# Mutating a minibinder against a nucleotidyltransferase family protein

The starting design is a 68-residue minibinder that sets two helices against a nucleotidyltransferase family protein from a Lentisphaerota bacterium.

Target: MKDKQQILSLFESNGGLLRRLGVMRIGLFGSVARGDATRDSDVDVLVEFTRAGHTFDNFNRLCDFLEANIGMNYDLITPQSLKPRVRQKVANEVQYAAFAG

Starting design: MSEREELREKIDILARKLRIFERFAQEMIAEAEAAGDPEEIEEVVEDFPERAAKIREQREAVEERLRR

Predicted starting complex, target first:
Amino acid sequence: MKDKQQILSLFESNGGLLRRLGVMRIGLFGSVARGDATRDSDVDVLVEFTRAGHTFDNFNRLCDFLEANIGMNYDLITPQSLKPRVRQKVANEVQYAAFAG
Amino acid sequence: MSEREELREKIDILARKLRIFERFAQEMIAEAEAAGDPEEIEEVVEDFPERAAKIREQREAVEERLRR
Repeated sequence: MKDKQQILSLFESNGGLLRRLGVMRIGLFGSVARGDATRDSDVDVLVEFTRAGHTFDNFNRLCDFLEANIGMNYDLITPQSLKPRVRQKVANEVQYAAFAG
Repeated sequence: MSEREELREKIDILARKLRIFERFAQEMIAEAEAAGDPEEIEEVVEDFPERAAKIREQREAVEERLRR
């Protein structure tokens, strides 16, 4: 389950659900996005919520979705949690699911 | 996958979920402070401990099963 395309396709196939959870954009970065993930690598997920969707309930439900569908080692990060330099590096690397487009 | 391996994975998932929720709560508080919204700060402070306690309880239950 560390395949970038499989995970992005999962997000794309569940676009209606993700939009109902307030997800504006969701993407992958880090080793999975680069193609050099190992069995021990985390799946680094970048999520942007709408303002109205930025709630604990929605965040919890998104975590449940990720656990059920990609399992294991993921980290779920918002752009606001990143320092500006790190945010720019992630923005240059991130590959977003196309469910919003 | 053995039962013990499944339990270890569940513990790791729950520990990560707790860390992720702690980070998210800090973000919500910071945004509410910047917006001057003390009511939203109060909601996060009241809601987060209950959610975190539920996750810790789930993790402790799995840890107890693994110790058998």

Helix 1 supplies most of the interface. Its I20, F21 and F24 cover a hydrophobic patch around target F59, while its R16, K17 and R23 form salt bridges with target D42, D64 and D75. Helix 2 helps enclose target F56.

All structures and binding changes here are computed, not measured. Each trial is compared with the baseline, the best design so far.

## Trial 1

Q: True or false: R51→L in binder helix 2 would boost predicted affinity.

A: False; it stays about level, and the baseline stands. Leucine gives up the salt bridge to target D57 but still leans on target F56, which suggests the bridge is dispensable.

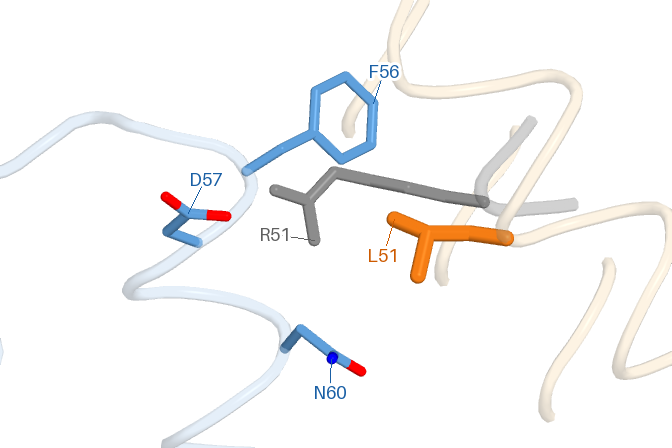
Binder R51→L, with the old side chain gray, the new one orange, and target F56, D57 and N60 blue. Each close-up shows one of several predicted models, with close polar atoms joined by dashes; the text goes by what most predictions agree on, which may be fewer bonds.

## Trial 2

Q: Assess whether E9→S with I13→V, both in helix 1, damages predicted binding.

A: It doesn't; modelled binding is stable, and neither mutation is kept. Binder E9 only grazed target M72, so serine has little to lose. Valine, though shorter than isoleucine, still reaches that methionine.

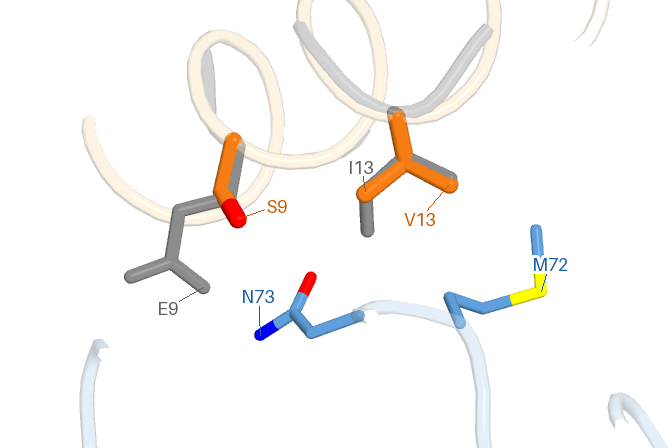
I13→V and E9→S near target M72 and N73, with the old binder overlaid on the new pose.

## Trial 3

Q: Does I20→K in helix 1 with F48→Q in helix 2 reduce predicted binding?

A: Yes, it reduces it, so both are dropped. Binder I20 lay against target F59 and the Y74–L76 strand, and binder F48 against target F56. The mutant cannot be placed reliably. Polar groups probably suit these hydrophobic sites poorly, but the two effects cannot be separated.

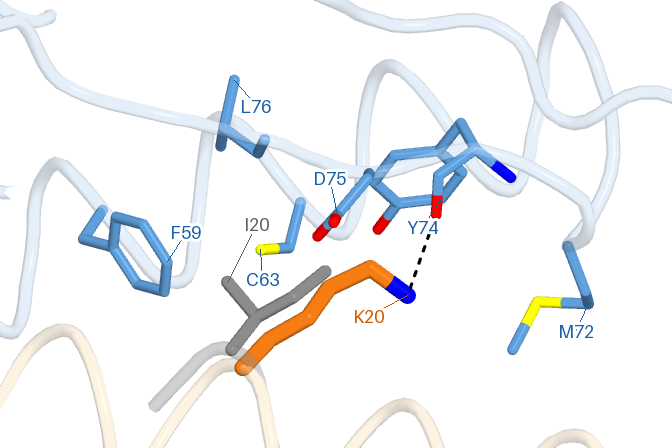
I20→K with target F59, Y74, D75, L76 and their neighbours.

## Trial 4

Q: True or false: F24→D in helix 1 would raise predicted affinity.

A: False; it goes down, and the baseline keeps F24. That ring nestles among target F49, H54, T55, F56, F59 and T78. No dependable pose emerges with aspartate, likely because a small, charged side chain cannot fill this aromatic pocket and is costly to bury.

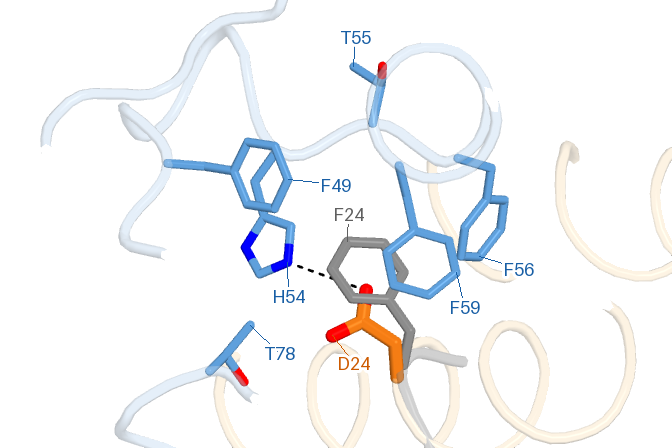
F24→D among target F49, H54, T55, F56, F59 and T78.

## Trial 5

Q: Assess whether K10→L in helix 1 harms predicted binding.

A: It doesn't; computed binding is steady, and the baseline is unchanged. Neither side chain makes lasting contact with the target, so the position appears to matter little.

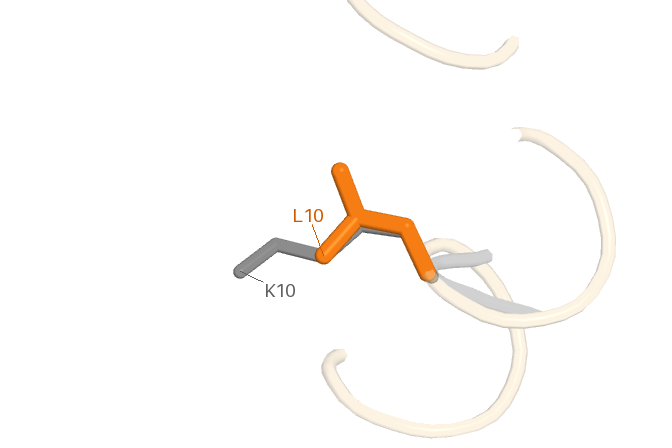
K10→L, with the old binder overlaid on the new pose and no target residue near enough to draw.

## Trial 6

Q: Does F48→V with E50→R, both in helix 2, reduce predicted binding?

A: No, it greatly increases it, and both join the baseline. Valine touches target F56 as phenylalanine did, and position 50 has no stable contact before or after. Binder E31 also settles against target H54. The smaller side chain may let the helices seat better, or the charge change may help, but the contacts don't explain so large a gain.

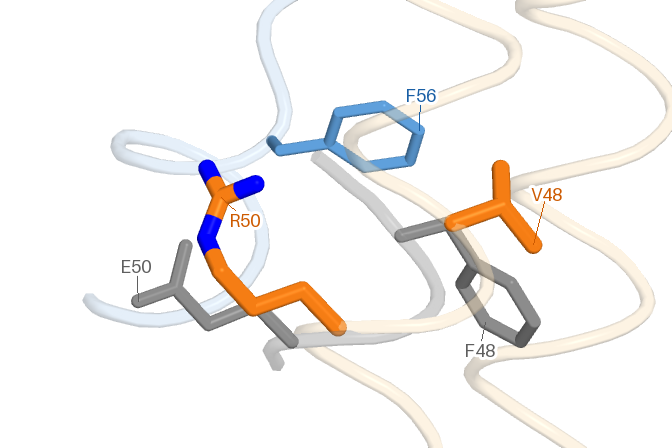
F48→V and E50→R with target F56.

## Trial 7

Q: True or false: M28→L in helix 1 with D47→N in helix 2 would boost predicted affinity.

A: False; it falls sharply, and both are discarded. Leucine retains methionine's contacts with target H54, T55 and F56. However, binder position 47 loses its hold on target F56, as do binder A25 and V44. A looser enclosure of that ring is a plausible cause, and either mutation could be responsible.

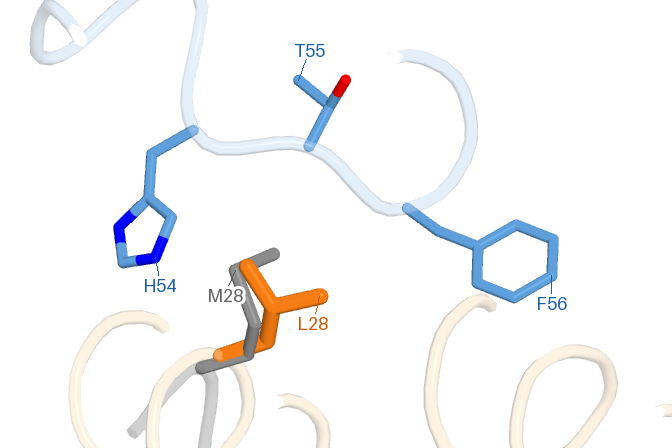
M28→L beside target H54, T55 and F56.

## Trial 8

Q: Assess whether I20→A with F24→L, both in helix 1, damages predicted binding.

A: It does; modelled binding suffers, and the baseline stays. Alanine reaches target F59 but no longer Y74 or D75, while leucine loses target F49 and T55. Both remain hydrophobic, so size or shape seems to matter at one or both sites.

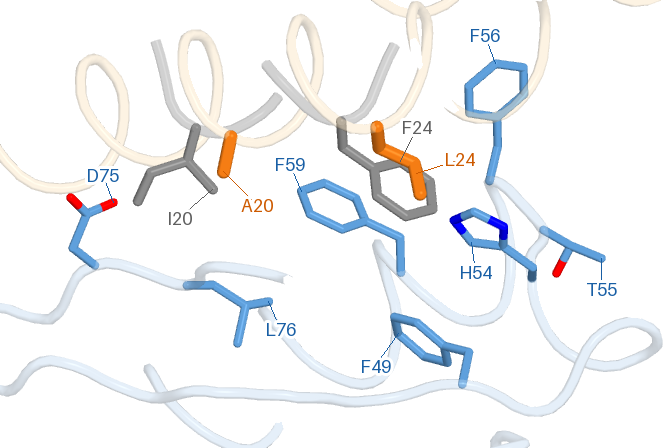
F24→L and I20→A with target residues including F49, T55, F59 and D75.

## Trial 9

Q: Does E27→L in helix 1 with R51→A in helix 2 weaken predicted binding?

A: Yes, by a wide margin, so neither is kept. Leucine cannot make glutamate's hydrogen bonds to target T78 and the S81 backbone, and alanine drops the bridge to target D57. Losing that bridge was tolerated in trial 1, which casts suspicion on position 27, although alanine's small size could also count.

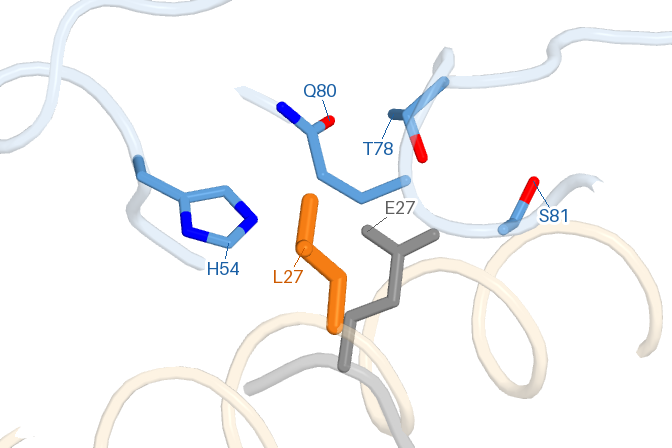
E27→L near target H54, T78, Q80 and S81.

## Trial 10

Q: True or false: I13→H in helix 1 would boost predicted affinity.

A: True, it goes up, and H13 enters the baseline. Histidine preserves isoleucine's contact with target M72, and also rests against and hydrogen-bonds to target E67. A polar ring seems well suited to a site where a methionine meets an acid.

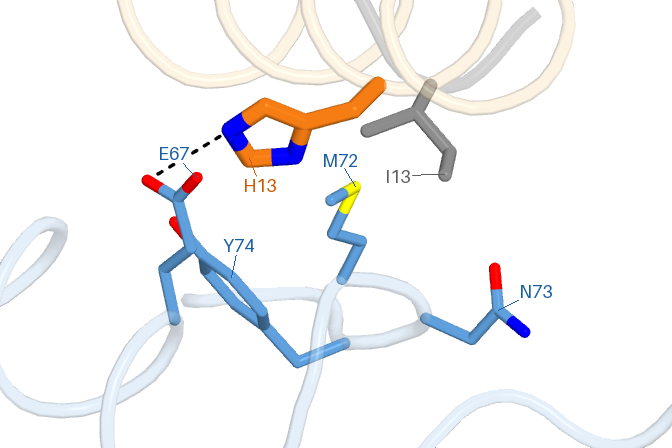
I13→H beside target E67, M72, N73 and Y74.

## Trial 11

Q: Assess whether H13→L with M28→S, both in helix 1, hurts predicted binding.

A: It does; computed binding weakens, and both are dropped. Leucine touches target E67 and M72 but forfeits the hydrogen bond. Serine bonds to target H54 but leaves target T55, and binder E31 loses its own bond to that histidine. The result fits trial 10, though serine may share the blame.

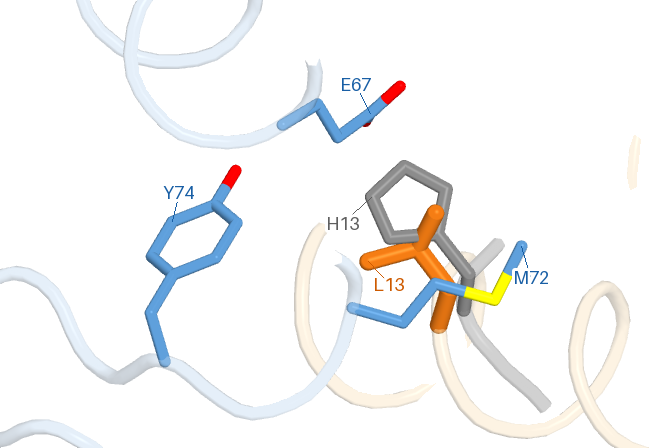
H13→L with target E67, M72 and Y74.

## Trial 12

Q: Does E27→T in helix 1 with D47→S in helix 2 reduce predicted binding?

A: No, it increases it, and both are carried forward. Threonine trades glutamate's hydrogen bonds to target T78 and S81 for one to target H54, while lying against target Q80 and S81. Serine only brushes target F56, and binder V48 slips off it. The new bond may explain the gain, but neither mutation is tested alone.

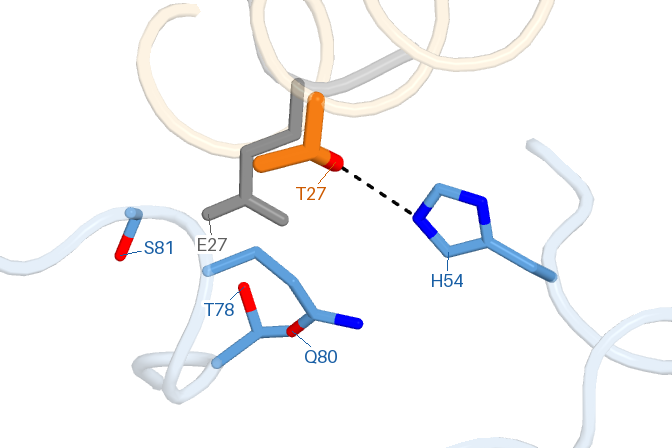
E27→T among target H54, T78, Q80 and S81.

## Trial 13

Q: True or false: H13→K with I20→F, both in helix 1, would improve predicted affinity.

A: False; it declines, and the baseline holds. Lysine forms a salt bridge with target E67 but loses histidine's contacts with target M72 and Y74, which by now include a hydrogen bond to the M72 backbone. Binder K17 also loses its current bridge to target E67. Phenylalanine keeps isoleucine's partners, though its bulk may carry a cost.

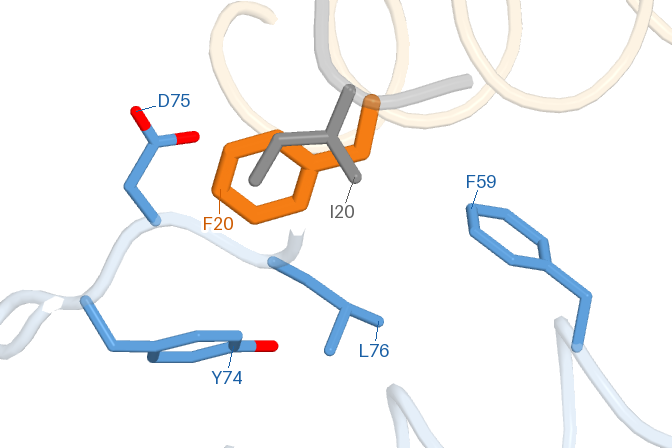
I20→F against target F59, Y74, D75 and L76.

## Trial 14

Q: Assess whether K17→R with A25→G, both in helix 1, damages predicted binding.

A: It doesn't; modelled binding is about the same, and neither is adopted. Arginine keeps the bridge to target E67, adds one to target D64 and bonds to the target's N60 backbone. Glycine scarcely meets target F56, where alanine rested, and tends to destabilize helices. Gains and losses may cancel.

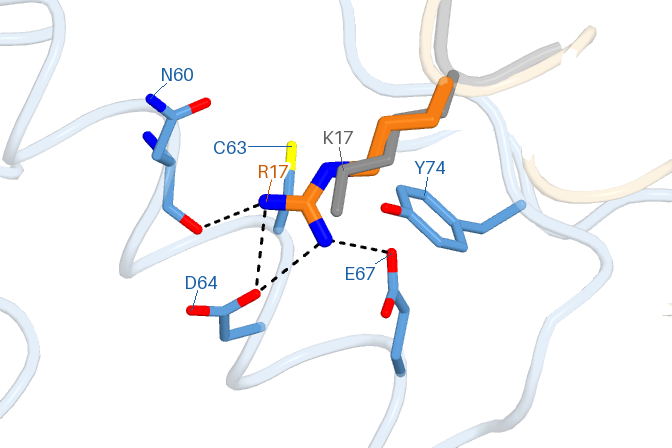
K17→R near target N60, C63, D64, E67 and Y74.

## Trial 15

Q: Does H13→V with T27→Y, both in helix 1, lower predicted binding?

A: Yes, it lowers it, and the baseline remains. Valine retains only target M72, without histidine's hydrogen bonds. Tyrosine lies against target H54, T78 and Q80, but neither it nor binder E31 bonds to that histidine. Lost polar contacts at either site could account for the decline.

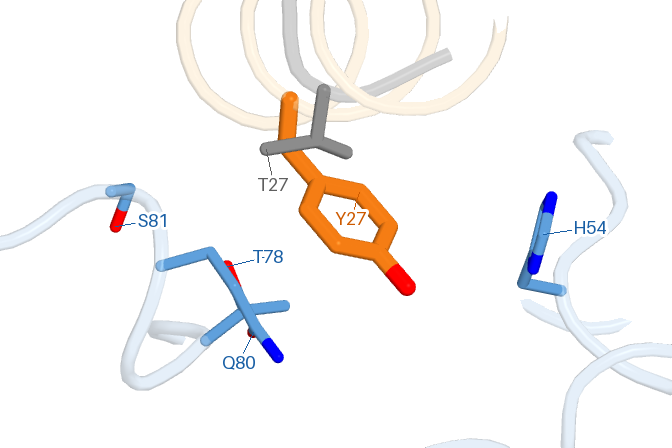
T27→Y beside target H54, T78 and Q80.

## Trial 16

Q: True or false: F21→L in helix 1 would boost predicted affinity.

A: False; it drops steeply, so binder F21 stays. Phenylalanine spans target F56 and F59, whereas leucine reaches only F56. Binder A25 and V44 also leave target F56 as binder S47 and V48 move onto it. The aromatic ring probably helps seat both helices.

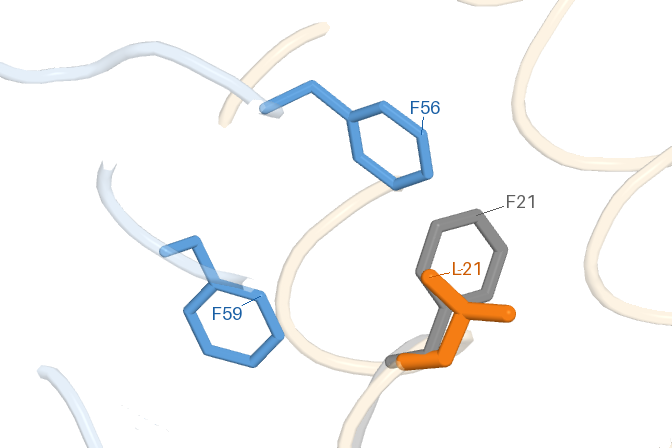
F21→L with target F56 and F59.

## What this target wants

The best design comes from trial 12 and carries I13→H, E27→T, D47→S, F48→V and E50→R. It is predicted to bind far better than the start, with a confidently modelled interface.

Final design: MSEREELREKIDHLARKLRIFERFAQTMIAEAEAAGDPEEIEEVVESVPRRAAKIREQREAVEERLRR

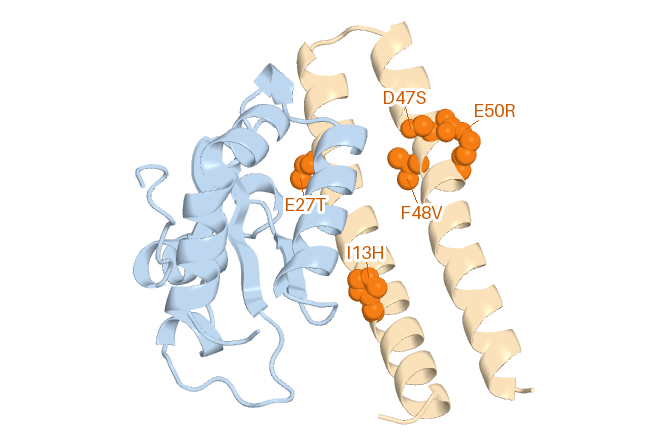
The final complex, with the target pale blue, the binder pale orange and the mutated side chains as orange spheres.

The predictions favor a hydrophobic core of binder I20, F21 and F24 around target F59, with binder A25, M28 and V44 helping to enclose target F56. At the edges they favor hydrogen bonding: histidine at binder position 13 for target E67 and M72, and T27 with E31 for target H54. Binder R16, K17 and R23 supply positive charges for target D42, E67 and D75. In helix 2, the smaller S47 and V48 appear in improved designs, though they, like T27 and R50, are tested only in pairs.

The predictions argue against aspartate at binder position 24 and leucine at 21. Paired mutations add less certain warnings against changing I20 or M28, shrinking F24, replacing H13, or putting leucine or tyrosine at 27.